A tryptophan on one strand of a bacterial RelE/ParE family toxin, from a type II toxin-antitoxin system, lies where all three CDRs of a nanobody meet this target.

The toxin sequence is: MKFGKSDAKRGWDELCRTATANARRAFEVLRAQPCPFPETTRQHRLKGSLRSTTFDGQSYPLWQYEVTSGGRIWYCVDEAKRIVWLLHAGPKHPKATE

The starting nanobody is: DVQLVESGGGSVQAGGSLRLSCAASGKLFSTYMMGWFRQAPGKEREGVAAGLNTVDTTYYADSVKGRFTVSLDNAENTVYLQMNSLKPEDTALYYCAALDAYKSSDFEPSAIDYWGQGTQVTVSS

The two are predicted to dock like this:
């Protein structure tokens, strides 16, 4: 697991601090099965406008893992090098009025 | 609350260029996809272009690919649309839009959280 964006590292570190057990589980899941088949509601490819990302000059499918109730990890996988690239990690969005 | 304010619309002759800007006047999270829709008279509102810097993704309608470029400045909560090689069929009311990418991964009207008021683009032959 490597960080493709500085904001992903900051978001991951925050999850490790505020939701330690969930972050540990996410690390183990992404290490063991980053591209599950079949996909699940908790771990799946994104669709539509967000179905792919251009990372390091190459196009990859974009994946989502639900790390907490409402928190998200977005990542892509270099299968040839066996690297999981984290692009985003963050908690559930706060309400706009809070 | 969030308000989207468009600018840069106007009239131009075919082959010309325009640049649209849209600034968010409130707090908007970096996980919001921002982009543009357009609606010509008698037609349905259609997606034009959108982007999300967090995952380095851009989307373009086939009719504008190669001519239009969307870009986002997250620090200023601003999305731009550079429109080159304009054609009369690009004439429309252009709307800025923002979508919470946690809620939906597809930039479509029913998923949009915030709409701008629209700015008119008119391309004469």
């Amino acid at each position: 697991m490597k960080f493709g964006k500085s904001d992903a590292k900051r978001g991951w570190d925050e999850l490790c601090r505020t939701a330690t057990a969930n972050a540990r589980r996410a690390f183990e899941v992404l290490r063991a099965q980053p591209c599950p088949f079949p996909e699940t509601t908790r771990q799946h490819r994104l669709k539509g406008s967000l179905r792919s990302t251009t990372f390091d000059g190459q196009s990859y499918p974009l994946w989502q893992y639900e790390v907490t109730s409402g928190g998200r990890i977005w990542y892509c996988v270099d299968e040839a090098k066996r690297i999981v690239w984290l692009l985003h990690a963050g908690p559930k969005h706060p309400k706009a009025t809070e | 609350d969030v308000q989207l304010v468009e600018s840069g619309g106007g009239s131009v002759q075919a082959g010309g260029s325009l640049r649209l800007s849209c600034a968010a006047s409130g707090k908007l999270f970096s996980t919001y996809m921002m982009g543009w829709f357009r609606q010509a008279p008698g037609k349905e509102r259609e997606g034009v272009a959108a982007g999300l810097n967090t995952v380095d993704t851009t989307y373009y309608a086939d009719s504008v690919k190669g001519r239009f470029t969307v870009s986002l400045d997250n620090a200023e909560n601003t999305v731009y649309l550079q429109m080159n090689s304009l054609k009369p069929e690009d004439t429309a009311l252009y709307y800025c839009a923002a979508l919470d990418a946690y809620k939906s991964s597809d930039f479509e009207p029913s998923a949009i959280d915030y709409w701008g008021q629209g700015t008119q683009v008119t391309v004469s032959s």

That residue is the toxin's Trp74. Around it, CDR2 lies against the toxin's strands, CDR1 reaches its C-terminal tail, and CDR3 touches both the tail and the loop from Leu46 to Leu50. All structures and binding effects here are computed, and only experiments could confirm them.

Each step compares one nanobody substitution with the reference, the best design so far. The partners that a nanobody residue touches always belong to the toxin.

The first step is S105G in CDR3, where Ser105 rests against Leu46 and Leu50 and hydrogen-bonds to the backbone of Lys47, Ser49 and Leu50. The substitution is expected to hurt binding. Glycine keeps only the Ser49 bond, and the nanobody's Asp106 and Phe107 also lose bonds to Ser49, suggesting that serine steadies this whole stretch.

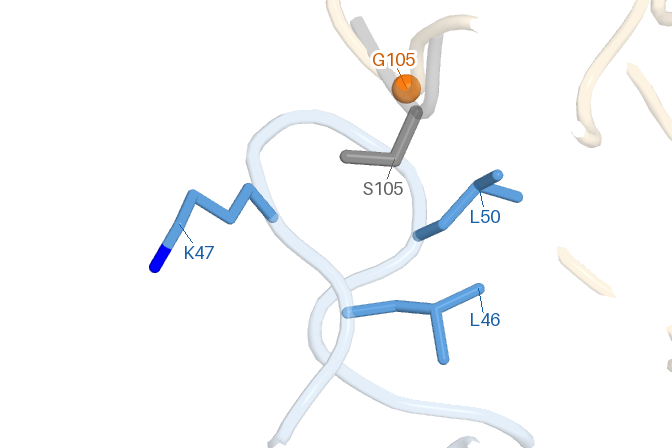
S105G is shown with the old side chain in gray, the new residue in orange, and toxin Leu46, Lys47 and Leu50 in blue. In every panel, a dashed line is a polar contact in that particular model; a bond that most other predictions lack is treated as absent in the text.

Next comes T57A in CDR2. Thr57 touches Leu50 and hydrogen-bonds to the backbone of Ser52. This change is predicted to boost binding and becomes part of the reference. Alanine only grazes Leu50, Ser52 and Leu62, but the neighboring nanobody Asp56 gains a backbone hydrogen bond to Thr53. A smaller side chain may let CDR2 settle against the strand.

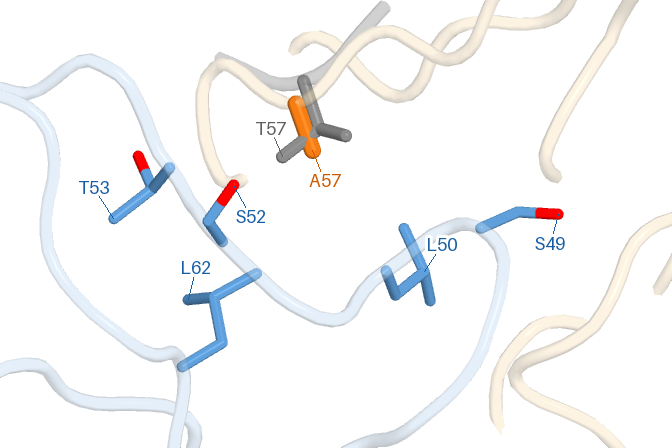
T57A is shown beside toxin Leu50, Ser52, Thr53 and Leu62.

Y102R replaces a CDR3 tyrosine that lies against Arg72, Trp74, His88 and His93. Tyr102 also hydrogen-bonds to His88, to the backbone of Gly90 and Pro91, and through its own backbone to Arg72. Arginine is predicted to diminish binding. Only the Trp74 contact survives, probably because a flexible, charged chain cannot fill the space as the ring does.

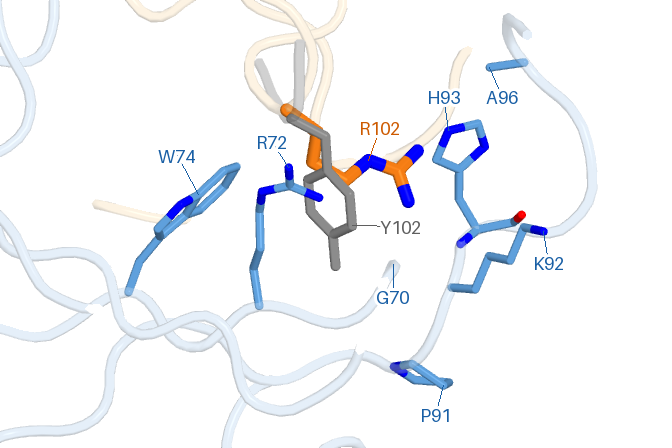
Y102R appears among toxin Arg72, Trp74, Pro91 and His93.

Y102D puts a short acid in place of the same ring beside Trp74 and His88. It is predicted to destabilize the complex greatly. Aspartate forms a salt bridge with Arg72, touches Lys92 and bonds to the His93 backbone, but leaves Trp74, and packing is lost in every CDR. The new charge pair apparently cannot repay the loss of the tyrosine.

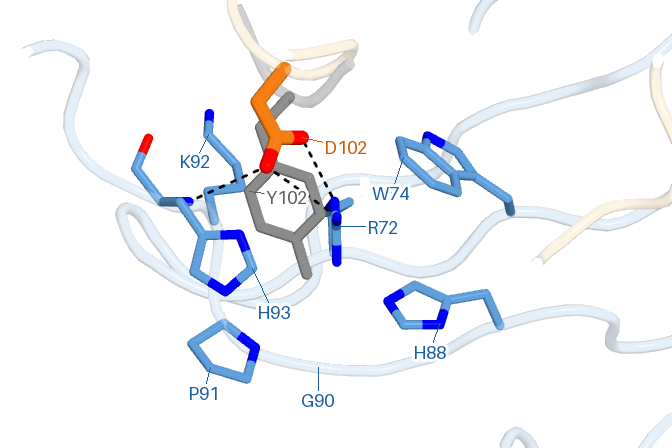
Y102D is drawn with toxin Arg72, Trp74, His88, Lys92 and His93.

In CDR1, L28I alters a leucine with no lasting toxin contact. Predicted binding is essentially unchanged, so the reference keeps leucine. Isoleucine finds no steady partner either, which likely explains the tolerance.

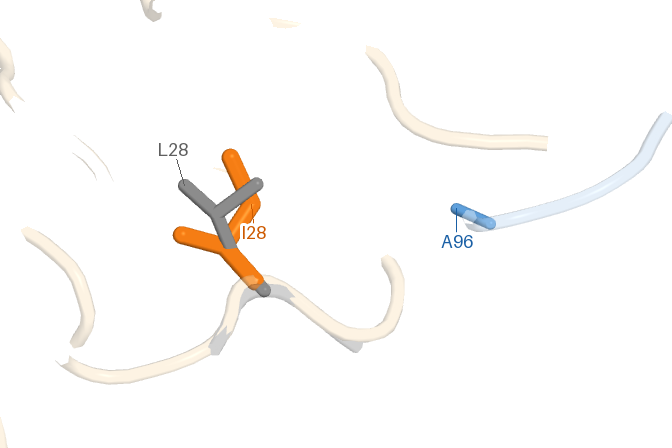
L28I is shown near toxin Ala96.

D100G removes the CDR3 side chain that hydrogen-bonds to His93. This step is expected to hurt binding badly. The variant cannot be placed on the toxin with confidence, so its contacts are unknown. Losing the bond while adding glycine's flexibility could unsettle CDR3, though that is conjecture.

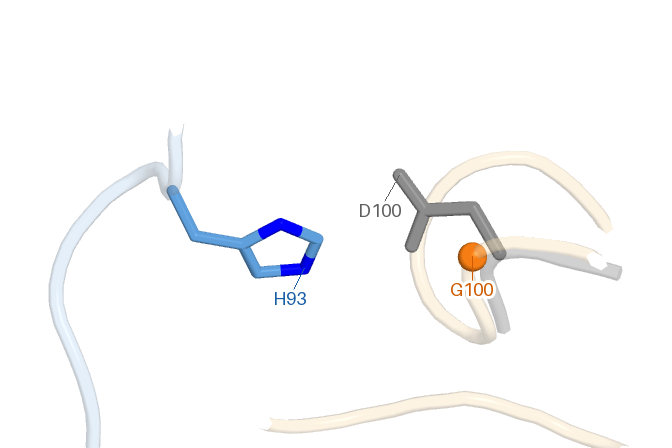
D100G is laid onto the earlier design's pose, beside toxin His93.

Y102F deletes just the hydroxyl of the tyrosine that bonds to His88, Gly90 and Pro91. The prediction is sharply diminished binding. Phenylalanine still lies against Arg72, Trp74 and His88 and also touches Pro91 and Lys92, but makes no hydrogen bonds. This pocket seems to need a polar tip as well as a ring.

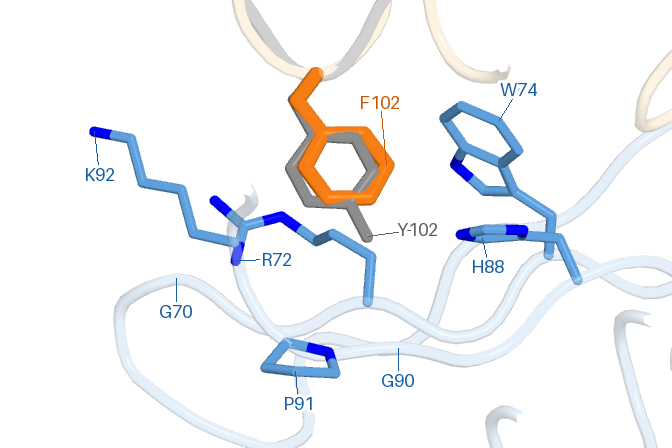
Y102F appears with toxin Arg72, Trp74, His88, Gly90 and Pro91.

Further along CDR3, F107I changes a residue whose backbone hydrogen-bonds to Ser49. It is predicted to destabilize the complex severely. Isoleucine touches Ser49 without that bond, and the nanobody's Asp106 loses a bond to Ser49 too. The phenyl ring may hold the loop in shape, an example of how a side chain can matter without touching the target.

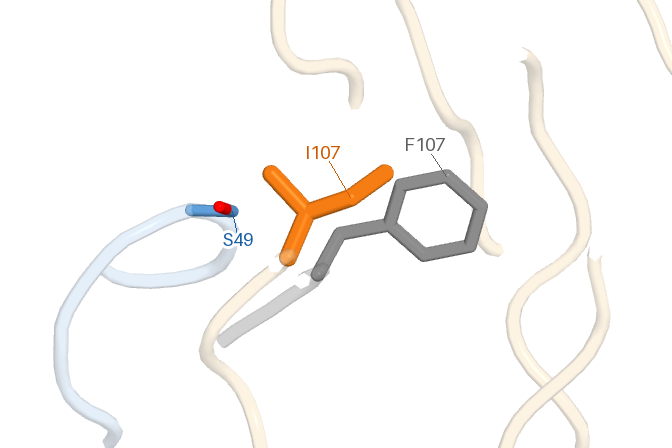
F107I is shown next to toxin Ser49.

S105G now returns on the reference carrying T57A, again removing the serine that meets Leu46, Lys47, Ser49 and Leu50. Here it is expected to hurt binding greatly. Glycine retains only its backbone bond with Ser49, and the nanobody's Asp106 loses a bond to that residue. A loosened loop is again plausible, but the contacts do not explain the larger penalty.

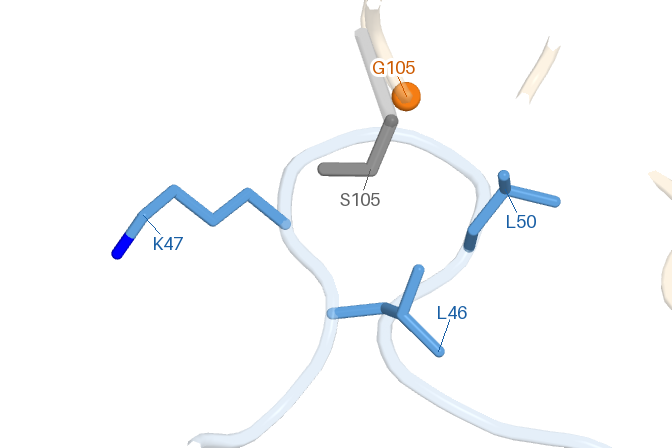
S105G is drawn against toxin Leu46, Lys47 and Leu50.

Y59L exchanges a CDR2 tyrosine that leans on Ser49. Binding is predicted to diminish steeply. Leucine still touches Ser49, but the nanobody's Asn53 loses its backbone bond to Lys5, and its Asp56 loses those to Thr53 and Thr54. The larger ring may help keep CDR2 aligned with the toxin's strand.

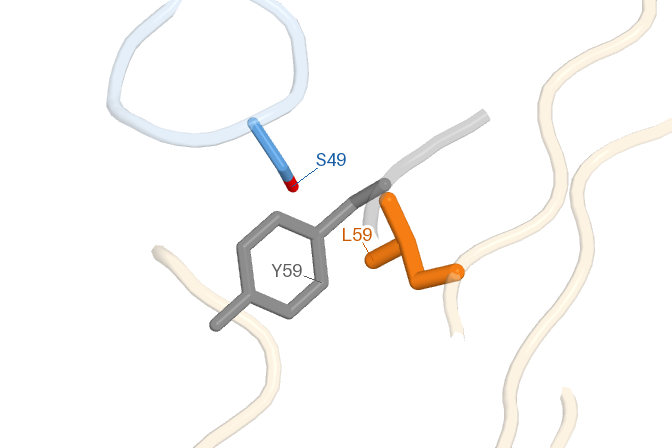
Y59L appears beside toxin Ser49.

D106E lengthens a CDR3 acid that touches Gly48 and hydrogen-bonds to both the backbone and side chain of Ser49. The expected effect on binding is neutral, and aspartate stays. Glutamate merely brushes Lys47, Gly48 and Ser49, so the aspartate's bonds may contribute less than their appearance suggests.

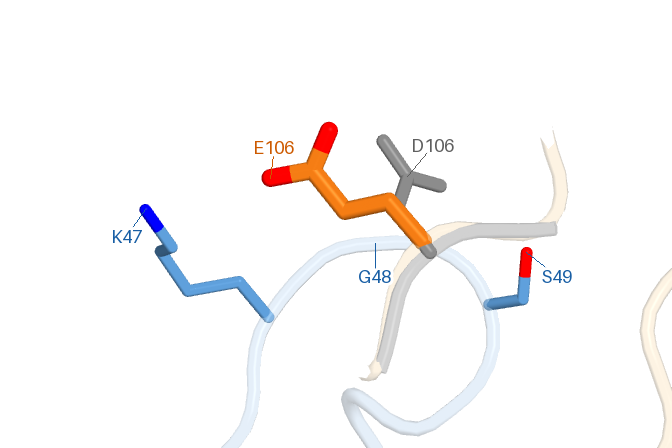
D106E is shown with toxin Lys47, Gly48 and Ser49.

F29P places proline in CDR1, where Phe29 lies along the toxin's tail from His93 to Ala96. The substitution is predicted to stabilize the complex and joins T57A in the reference. Proline still contacts Pro94, Lys95 and Ala96, while the nanobody's Lys27 gains a backbone-to-backbone bond with Thr97. Its Tyr102 trades bonds to Arg72 and Pro91 for contact with Gly71 and Pro94. Proline's restricted backbone may shape CDR1 to suit the tail.

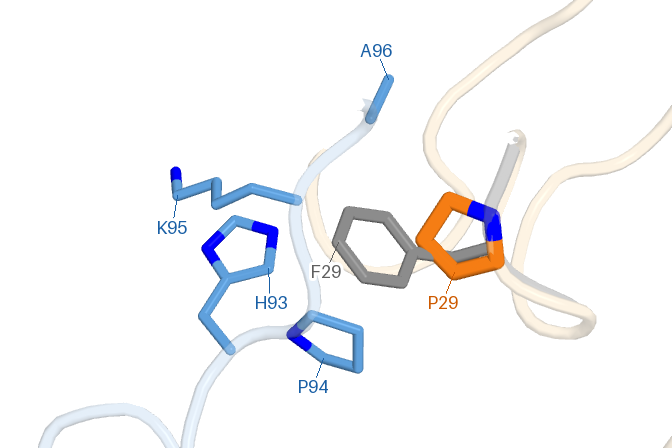
F29P is drawn along toxin His93, Pro94, Lys95 and Ala96.

L99N makes a CDR3 leucine polar, at a position with no steady toxin partner. This is expected to hurt binding substantially. Asparagine has no partner either, yet the nanobody's Lys27 loses Thr97 and its Pro29 loses Pro94 and Lys95. Leucine probably supports the loops from within.

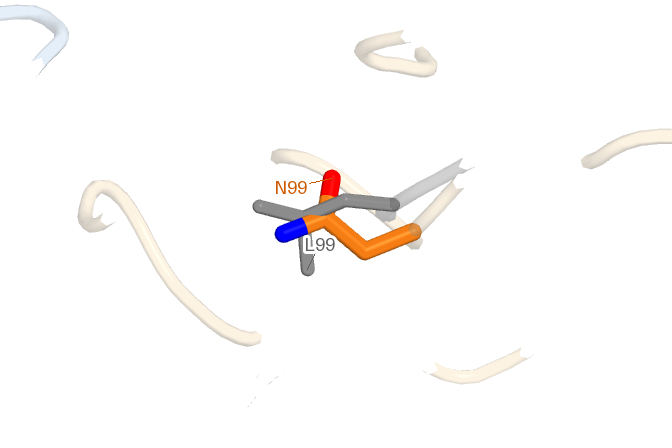
L99N is shown with no toxin residue close enough to draw.

With M33I, a branched side chain replaces the CDR1 methionine that touches Ser49 and Leu50. Predicted stability holds about level, and the change is not kept. Isoleucine retains Leu50, which gains contact with the nanobody's Ala57 and Tyr59 and loses it with Leu52 and Ser105. These shifts may cancel out.

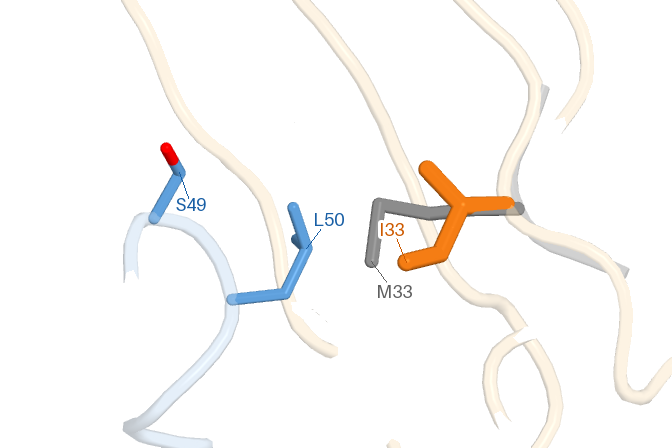
M33I appears next to toxin Ser49 and Leu50.

N53D adds a negative charge in CDR2, where the backbone of Asn53 bonds to Lys5. It is expected neither to help nor to hurt, so the reference stands. Aspartate makes the same bond, as is reasonable for a contact that does not use the side chain.

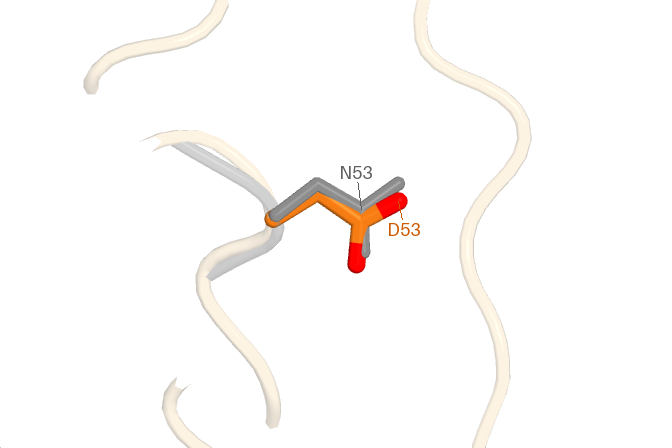
N53D is shown without toxin residues, none being near enough to draw.

Y102H offers a smaller polar ring in place of Tyr102, which now touches Gly71, Arg72, Trp74, His93 and Pro94 and bonds to His88. The complex is predicted to be strongly destabilized. Histidine keeps Arg72, Trp74 and the His88 bond and adds Lys92, but loses the rest, and CDR1 slips from part of the tail. A ring and a hydrogen bond seem insufficient without tyrosine's reach.

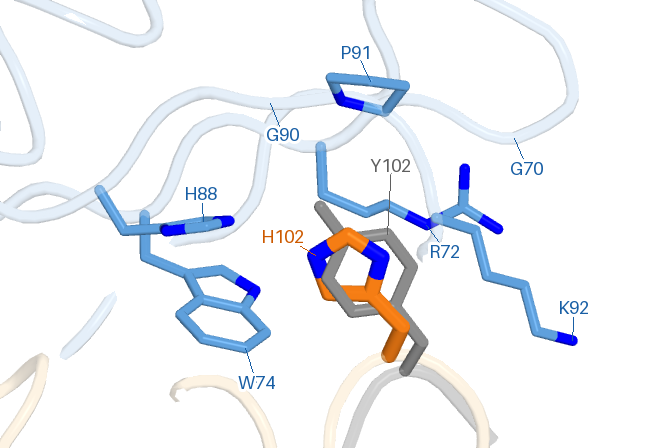
Y102H is drawn among toxin Arg72, Trp74, His88 and Lys92.

D100H replaces the aspartate that both touches and hydrogen-bonds to His93. It is predicted to diminish binding. The new histidine lies against His93 without bonding, and the nanobody's Tyr102 loses contact with Gly71. Together with the glycine result, this suggests that the aspartate's hydrogen bond matters.

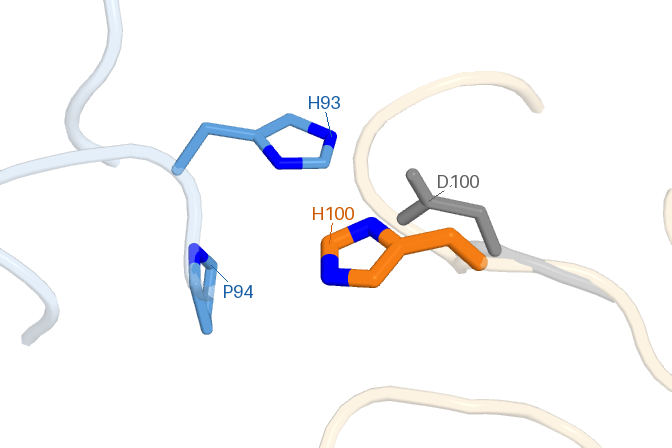
D100H appears beside toxin His93 and Pro94.

Y32R brings a positive charge to CDR1, where Tyr32 rests on Ala96. The substitution is expected to hurt binding severely. Arginine makes no lasting toxin contact, and the nanobody's Lys27 and Pro29 lose their hold on Thr97, Pro94 and Lys95. The flat ring likely helps seat the tail.

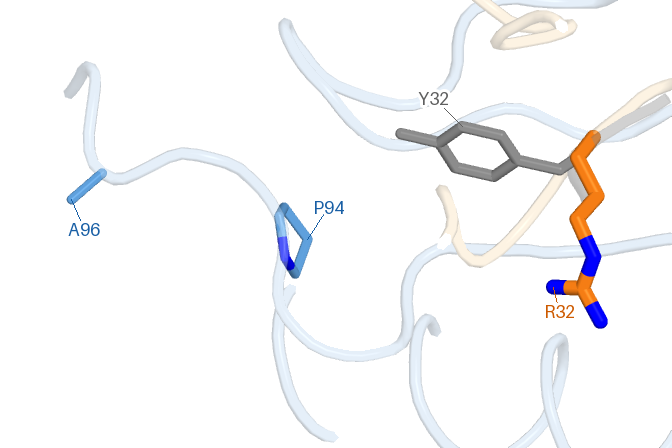
Y32R is shown near toxin Pro94 and Ala96.

The best design overall carries T57A and F29P. It is predicted to bind far better than the starting nanobody, with a confidently modelled interface.

Its sequence is: DVQLVESGGGSVQAGGSLRLSCAASGKLPSTYMMGWFRQAPGKEREGVAAGLNTVDATYYADSVKGRFTVSLDNAENTVYLQMNSLKPEDTALYYCAALDAYKSSDFEPSAIDYWGQGTQVTVSS

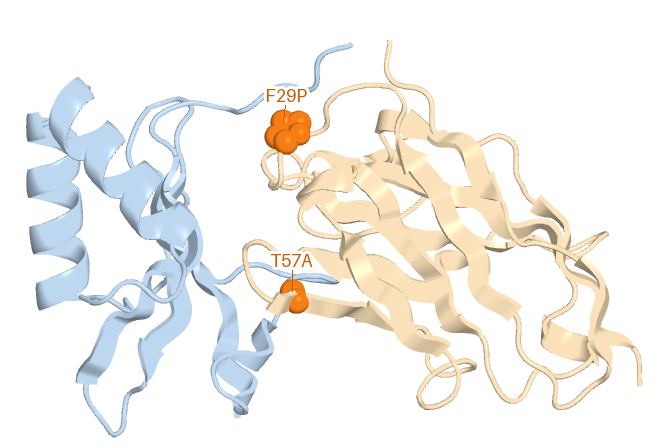
The final complex shows the toxin in pale blue and the nanobody in pale orange, with the T57A and F29P side chains as orange spheres.

Against this toxin, the predictions favor a nanobody that surrounds Trp74, here using its own Thr31, Leu52, Thr54, Val55, Ala101 and Tyr102, while holding the flanking loop and tail. In CDR3 they favor tyrosine at 102 for its ring, reach and hydroxyl, aspartate at 100 to bond with the toxin's His93, and serine at 105 to grip the backbone of the toxin's loop. A small alanine suits nanobody position 57 beside the strand, and a rigid proline suits position 29 along the tail.

The predictions also favor keeping the nanobody's Tyr32, Tyr59, Leu99 and Phe107, whose bulk seems to position other contacts. Conservative changes at its positions 28, 33, 53 and 106 make little difference. The substitutions to avoid are glycine at 100 or 105, histidine at 100, charged or hydroxyl-free replacements at 102, and smaller or more polar side chains in place of those supporting residues.